The surface covered by this antibody Fv lay on a phage protein from Acinetobacter. It consisted of strands bearing aliphatic and aromatic side chains, bordered by helices and loops with many polar and charged residues. All structures and outcomes described here were predicted by a model, not measured in an experiment.

Target sequence: MKIKEGGGMEDNKLEPTEIVRGEMGTWTHPVYSKYMNEHLENEEYVSREEWEKFRNHFGVDVVMFWMESSVNSDDWEIMMDDCDITKWDPIAPNGFFLIDINFSEDDAYAIFARNKYESEVA

Starting design: VH: QVQLVQSGAEVKKPGSSVKVSCKASGYTFTSFYIHWVRQAPGQGLEWIGVIDSEDGETAYNQKFKGRATITADKSTSTAYMELSSLRSEDTAVYYCARTRRFGGDDQKFLDVWGQGTLVTVSS VL: QIQLTQSPSSLSASVGDRVTITCSASSSIESVYWYQQKPGKAPKAWIYKYGVLLSGVPSRFSGSGSGTDYTLTISSLQPEDFATYYCQQDEDDPLTFGGGTKVEIK

Structure prediction before any mutation:
Amino acid sequence: MKIKEGGGMEDNKLEPTEIVRGEMGTWTHPVYSKYMNEHLENEEYVSREEWEKFRNHFGVDVVMFWMESSVNSDDWEIMMDDCDITKWDPIAPNGFFLIDINFSEDDAYAIFARNKYESEVA
Amino acid sequence: QVQLVQSGAEVKKPGSSVKVSCKASGYTFTSFYIHWVRQAPGQGLEWIGVIDSEDGETAYNQKFKGRATITADKSTSTAYMELSSLRSEDTAVYYCARTRRFGGDDQKFLDVWGQGTLVTVSS
Amino acid sequence: QIQLTQSPSSLSASVGDRVTITCSASSSIESVYWYQQKPGKAPKAWIYKYGVLLSGVPSRFSGSGSGTDYTLTISSLQPEDFATYYCQQDEDDPLTFGGGTKVEIK
Repeated sequence: MKIKEGGGMEDNKLEPTEIVRGEMGTWTHPVYSKYMNEHLENEEYVSREEWEKFRNHFGVDVVMFWMESSVNSDDWEIMMDDCDITKWDPIAPNGFFLIDINFSEDDAYAIFARNKYESEVA
Repeated sequence: QVQLVQSGAEVKKPGSSVKVSCKASGYTFTSFYIHWVRQAPGQGLEWIGVIDSEDGETAYNQKFKGRATITADKSTSTAYMELSSLRSEDTAVYYCARTRRFGGDDQKFLDVWGQGTLVTVSS
Repeated sequence: QIQLTQSPSSLSASVGDRVTITCSASSSIESVYWYQQKPGKAPKAWIYKYGVLLSGVPSRFSGSGSGTDYTLTISSLQPEDFATYYCQQDEDDPLTFGGGTKVEIK
């Protein structure tokens, strides 16, 4: 095995990890974050083509939930006005794990992933 | 308060056209696609087509291609659906509904619906 | 195009009964969405793909399934649950809906 920097071979594998949401309730999976920083030039959203590349690279299914569709309108307005989504606790679908929970320009979202190939191996 | 408010009921003769409006409020119009779905009396739901409210690109159910025209005016946050060459079989409630533009993995979830517009086609 | 066949087309059940509605796809799909429609009203978003309930949807509702076979289950039917339920696929254009299942409380 070649001498590698700490994140080499393991950084190509997207899997469940400890979630520690920040003071405002945001969190990004470190492997997901690294991939997006390397493959996107600070775009505000991910294109359909970029999502396809991401899914193929990690061998995952992806689903995105939007907070506006998930909570009542009064709670949504308060959380967006306060810039604080700590009270939003979206439930992962069976077999999925969180990879991103964050603000967009006009809403908040949660992204979940599920490993296709890992379920076949494990 | 997110709302899609549609124009009022219409009674039309066969061979004519109808144009239904769908005014959005309470959200950023250009962040969502607008879909059109119809429901004939006592029947199920039938998808007509969709418009990207930002750039005006459309897609249609082949059944309606050539008769349906979907447009949007982002300065008024309003989408329109025009159906031409009306037949009695086009009698239905016409709904608009939104889905998040670029919502992750191309998800087409219709999270908010307009109240519906009854179009009656009779001679 | 992908056809969704719902079964039964209608049913009557008593308060407290367990109700199961099926949605069968003409080819394998990843998941379905569910909508609730009450008489004279627009459809209402109800269950997101992979069986995730939307805000305000009672926990007695559940969605499950894979491949071609999907179900909506109401574990203990309540009077406010009488409505027509539709499944929807977004895997292929055109978007298609199931024919609906009307649930009546009796």

Numbering is sequential along each chain, without an antibody scheme, and binder residues are marked heavy or light. Each step made one mutation in the current lead, the best design so far, and was judged against it.

The first step, heavy F32H in CDR-H1, left the predicted likelihood of binding about the same. The phenylalanine had no steady contact with the target, and the histidine only grazed target Glu68, suggesting a peripheral position. The starting design remained the current lead.

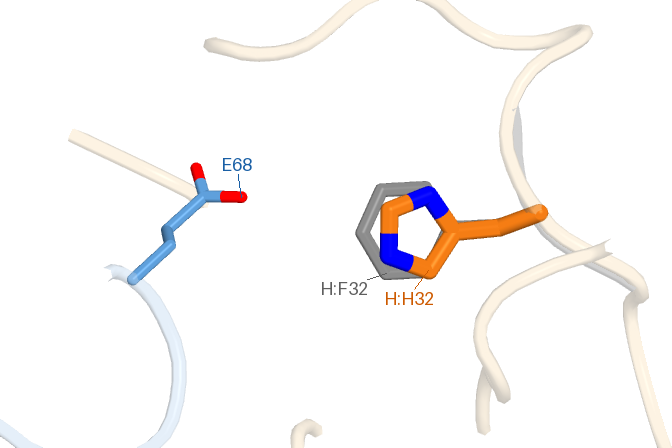
Heavy F32H is shown with the old side chain in gray, the new one in orange and target Glu68 in blue. In every panel, a dashed line is a polar contact in that particular model; the text counts only contacts that most of the models share.

With light S55G in CDR-L2, the model found binding about as likely as before. The serine had rested against target Ser70 and Val71 and hydrogen-bonded to the backbone of Asn72. Glycine instead made a backbone-to-backbone hydrogen bond with target Ser69, which may have offset the loss. The serine stayed.

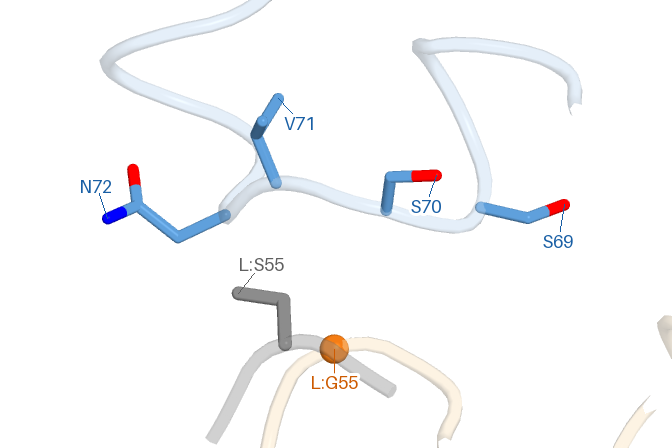
Light S55G is shown with target Ser69, Ser70, Val71 and Asn72.

Heavy D111L in CDR-H3 made the design less likely to bind, by the model. The aspartate had hydrogen-bonded to target Ser69, which the nonpolar leucine merely brushed. Other losses included the salt bridge from heavy Asp106 to target Arg48, so the cost may have extended beyond the mutated site. The mutation was dropped.

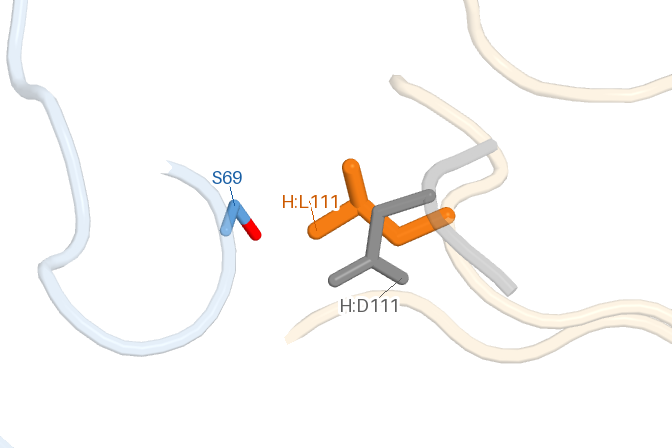
Heavy D111L is shown with target Ser69.

Heavy D105W, in the same loop, made the design more likely to bind, by the model. The aspartate had formed a salt bridge with target Arg55, whereas tryptophan lay against target Trp51, Val62, Val63 and Met64. Heavy Phe102 also gained packing against target Met64 and Trp66. Covering this hydrophobic patch with a broad ring was probably worth more than the charge pair. This design became the current lead.

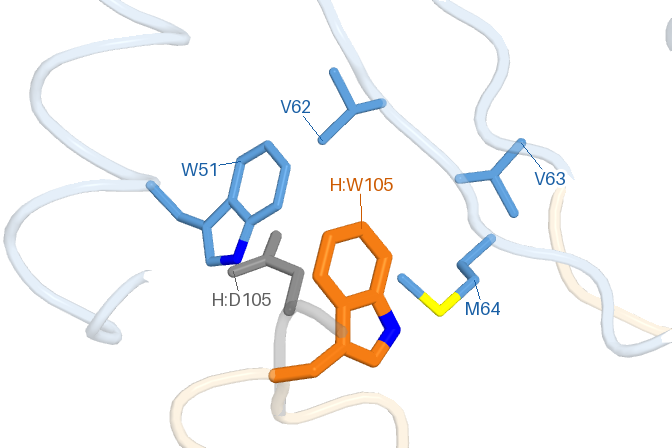
Heavy D105W is shown with target Trp51, Val62, Val63 and Met64, the old binder overlaid on the new pose.

Light Y50L in CDR-L2 made little difference to the modelled chance of binding. Leucine kept the tyrosine's contacts with target Val63, Pro93 and Phe96 but not with Arg114, and light Leu54 gained packing against target Ser69. A sizeable aliphatic group could apparently stand in for the ring. The tyrosine was retained.

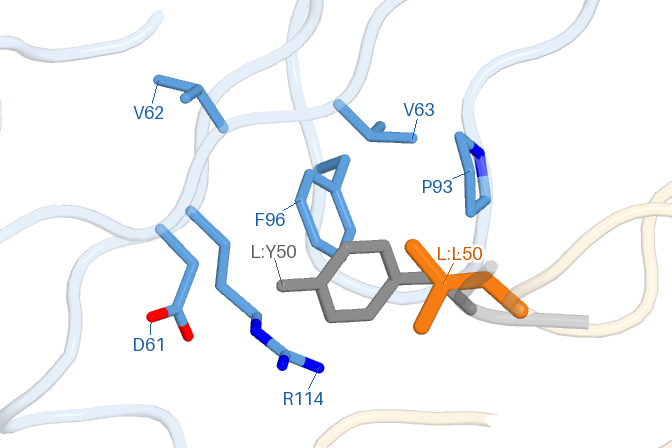
Light Y50L is shown with target residues including Val63, Pro93, Phe96 and Arg114.

After heavy S31H in CDR-H1, binding was predicted to be about equally likely. The serine had hydrogen-bonded to target Asp106; histidine bonded to target Glu68 and packed against Glu68, Trp76 and Asp106. Among other shifts, heavy Arg98 lost its salt bridge to target Glu68, so gains and losses may have cancelled. The current lead stood.

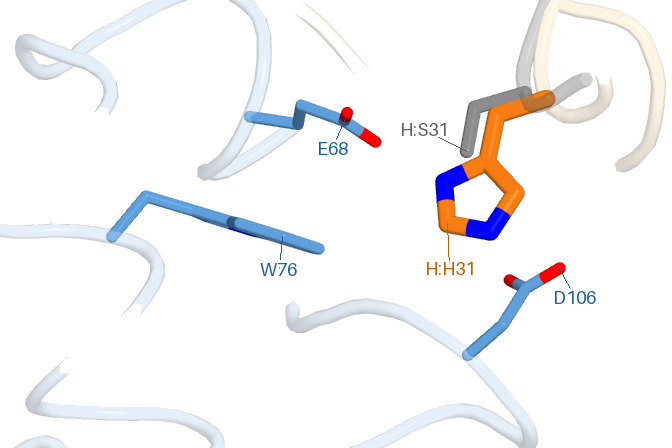
Heavy S31H is shown with target Glu68, Trp76 and Asp106, the old binder overlaid on the new pose.

The next step, heavy F102R in CDR-H3, left the design far less likely to bind in the model. Phenylalanine had nestled against target Tyr45, Met64 and Trp66, while arginine found no stable partner. Heavy Asp106 also lost its salt bridge, and heavy Gln107 its hydrogen bond. A charged group seemed poorly suited to this nonpolar patch, and the mutation was discarded.

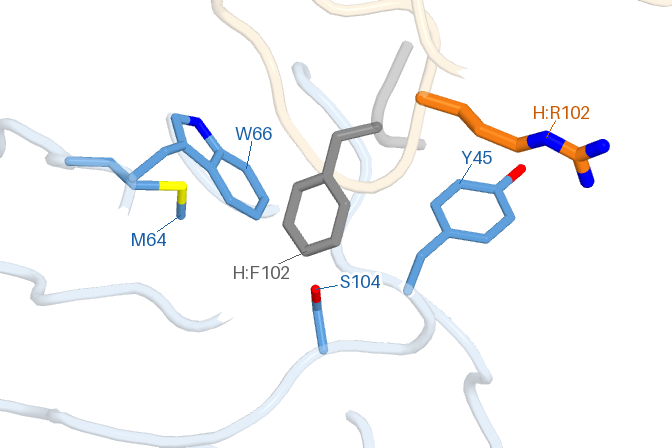
Heavy F102R is shown with target Tyr45, Met64, Trp66 and Ser104.

Heavy Q107N, also in CDR-H3, lowered the predicted likelihood of binding. Glutamine had packed against target Met64 and hydrogen-bonded to its backbone, but asparagine held no lasting contact. Both carry an amide, so the likely cause was reach, asparagine being one methylene shorter. The glutamine stayed.

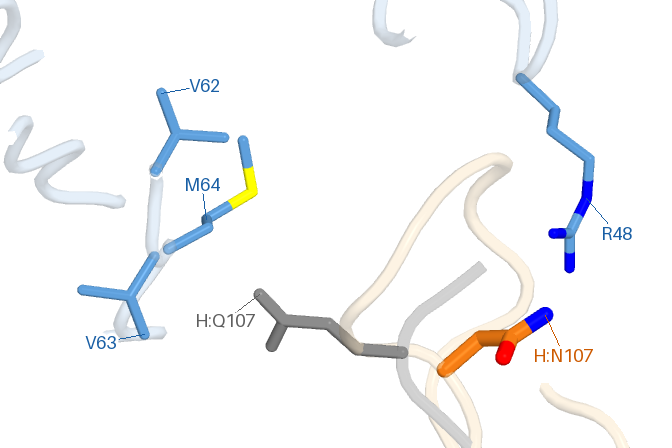
Heavy Q107N is shown with target Arg48, Val62, Val63 and Met64.

With light L54I in CDR-L2, the model judged the design more likely to bind. Leucine and isoleucine each made only glancing contact with target Ser69, so the contacts did not explain the gain. The mutation joined heavy D105W in the current lead.

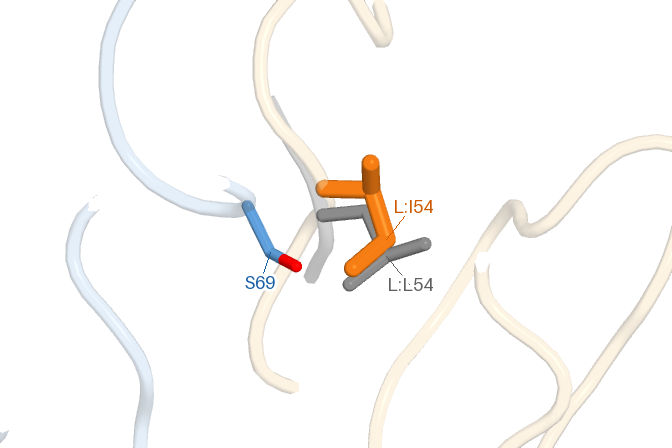
Light L54I is shown with target Ser69.

Light V52I, nearby in CDR-L2, raised the predicted likelihood of binding. Like valine, isoleucine sat against target Phe65 and Pro93, and light Ile54 now reached target Phe65 as well. The extra carbon may have given the loop a snugger fit on this nonpolar surface. The mutation was carried forward.

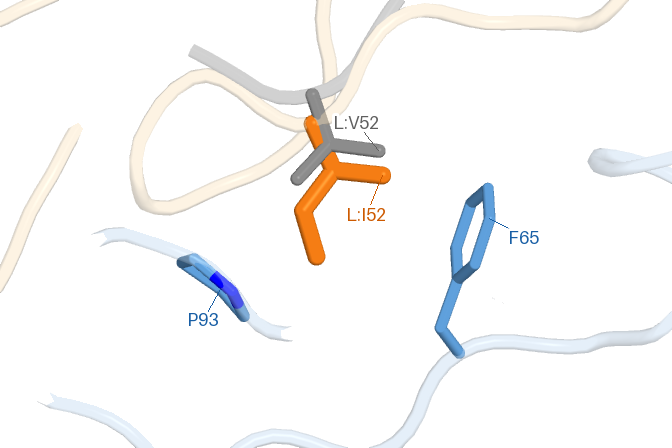
Light V52I is shown with target Phe65 and Pro93.

For heavy G104Y in CDR-H3, binding was computed to be far less likely. Glycine had made a backbone-to-backbone hydrogen bond with target Val46. Tyrosine lost that bond and leaned on target Arg48, while heavy Gln107 lost its packing against target Val63. Glycine's small size and flexibility probably let the backbones approach closely, and it was retained.

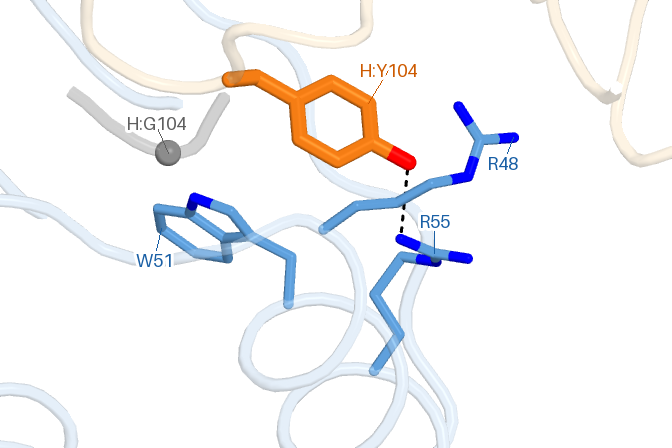
Heavy G104Y is shown with target Arg48, Trp51 and Arg55, the old binder overlaid on the new pose.

Light Y50A in CDR-L2 gave a design less likely to bind, by the model. Alanine still met target Pro93 and Phe96 but lost the tyrosine's contacts with Val63 and Arg114. Heavy Trp105 and heavy Gln107 also came away from target Val63. Since leucine had given up target Arg114 without evident cost, poorer coverage of Val63 was the likelier explanation. The current lead was unchanged.

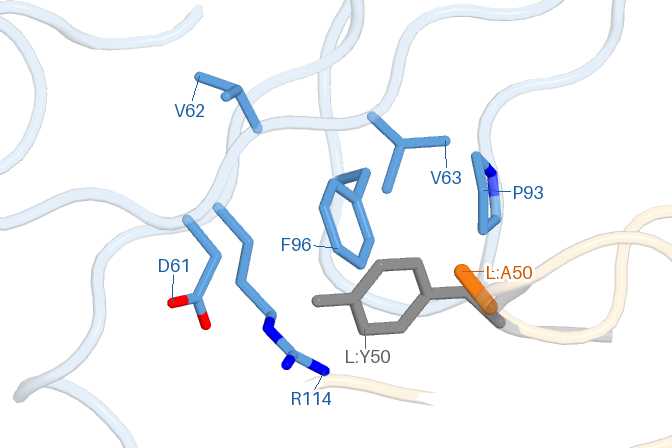
Light Y50A is shown with target residues including Val63, Pro93, Phe96 and Arg114.

Light S55V in CDR-L2 left the modelled chance of binding roughly level. Valine preserved the backbone hydrogen bond that the serine by now made with target Ser69, and it packed against Ser69, Ser70 and Val71. The bonds to the backbone of target Val71 and Asn72 disappeared. As with glycine, the hydroxyl seemed dispensable, though the mutation was not adopted.

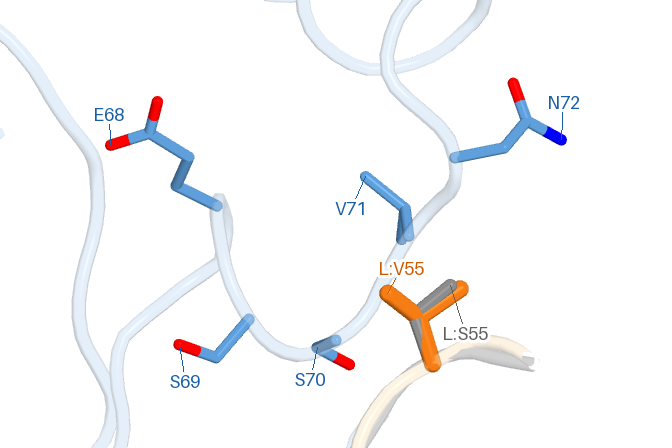
Light S55V is shown with target Glu68, Ser69, Ser70, Val71 and Asn72.

After heavy R100S in CDR-H3, the model found binding less likely. Arginine had packed against target Trp66 and Asp107 and formed salt bridges with target Glu68, Asp106 and Asp107. Serine kept only the Trp66 contact, and heavy Lys108 came close to the like-charged target Arg48. Removing a long, positive side chain from this acidic cluster plausibly explained the decline, and the arginine stayed.

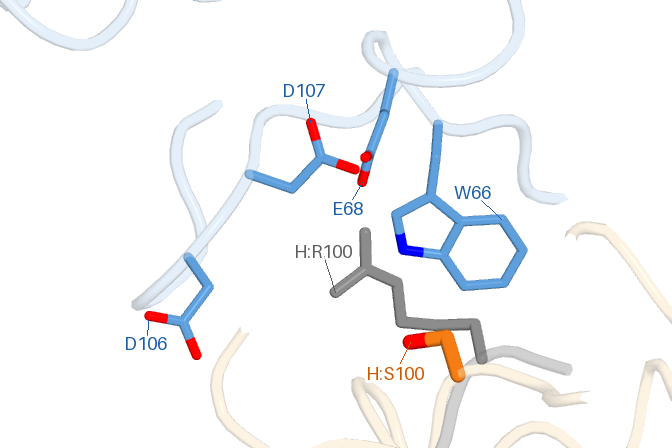
Heavy R100S is shown with target Trp66, Glu68, Asp106 and Asp107.

Light Y48D, a framework mutation, made binding far less likely by the model. Tyrosine had lain across target Val63, Met64 and Phe65 and hydrogen-bonded to the Met64 backbone. The mutant could not be placed on the target reliably, so its contacts were unknown. A short, charged side chain was presumably a poor substitute on this hydrophobic strand, and the mutation was rejected.

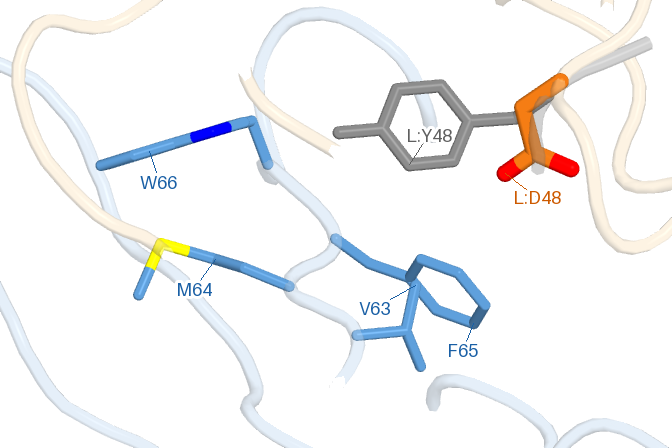
Light Y48D is shown with target Val63, Met64, Phe65 and Trp66.

The best design overall carried heavy D105W, light L54I and light V52I. By the model, it was far more likely to bind than the starting design, and its interface was predicted with confidence.

Final design: VH: QVQLVQSGAEVKKPGSSVKVSCKASGYTFTSFYIHWVRQAPGQGLEWIGVIDSEDGETAYNQKFKGRATITADKSTSTAYMELSSLRSEDTAVYYCARTRRFGGWDQKFLDVWGQGTLVTVSS VL: QIQLTQSPSSLSASVGDRVTITCSASSSIESVYWYQQKPGKAPKAWIYKYGILISGVPSRFSGSGSGTDYTLTISSLQPEDFATYYCQQDEDDPLTFGGGTKVEIK

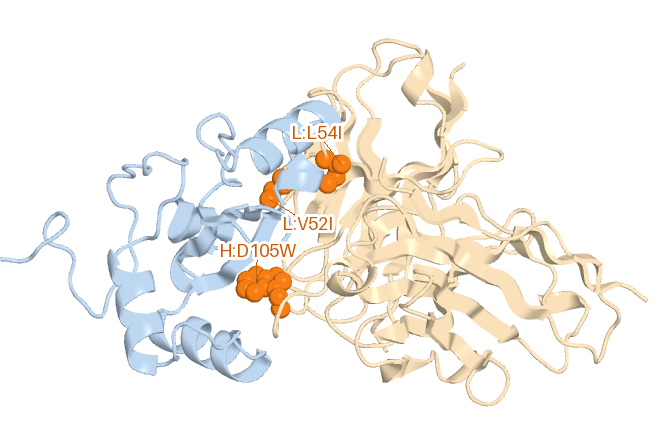
The whole final complex is shown with the target in pale blue, the binder in pale orange and the side chains that differ from the start as orange spheres.

The predictions favored a binder that covered the target's hydrophobic strand from Val62 to Trp66, along with neighboring Trp51, Pro93 and Phe96. That meant aromatic side chains at heavy 102, heavy 105 and light 48, a bulky residue such as tyrosine or leucine at light 50, and isoleucine at light 52 and light 54. Around this core, they favored heavy Arg100 facing the acidic cluster, heavy Gln107 for its reach to the target backbone, heavy Gly104 for close backbone approach, and aspartate over leucine at heavy 111. Heavy 31, heavy 32 and light 55 tolerated the mutations tried. The changes to avoid, by the model, were putting charges in place of the core aromatics, shortening side chains that reached the strand or the acidic cluster, and adding bulk at heavy 104.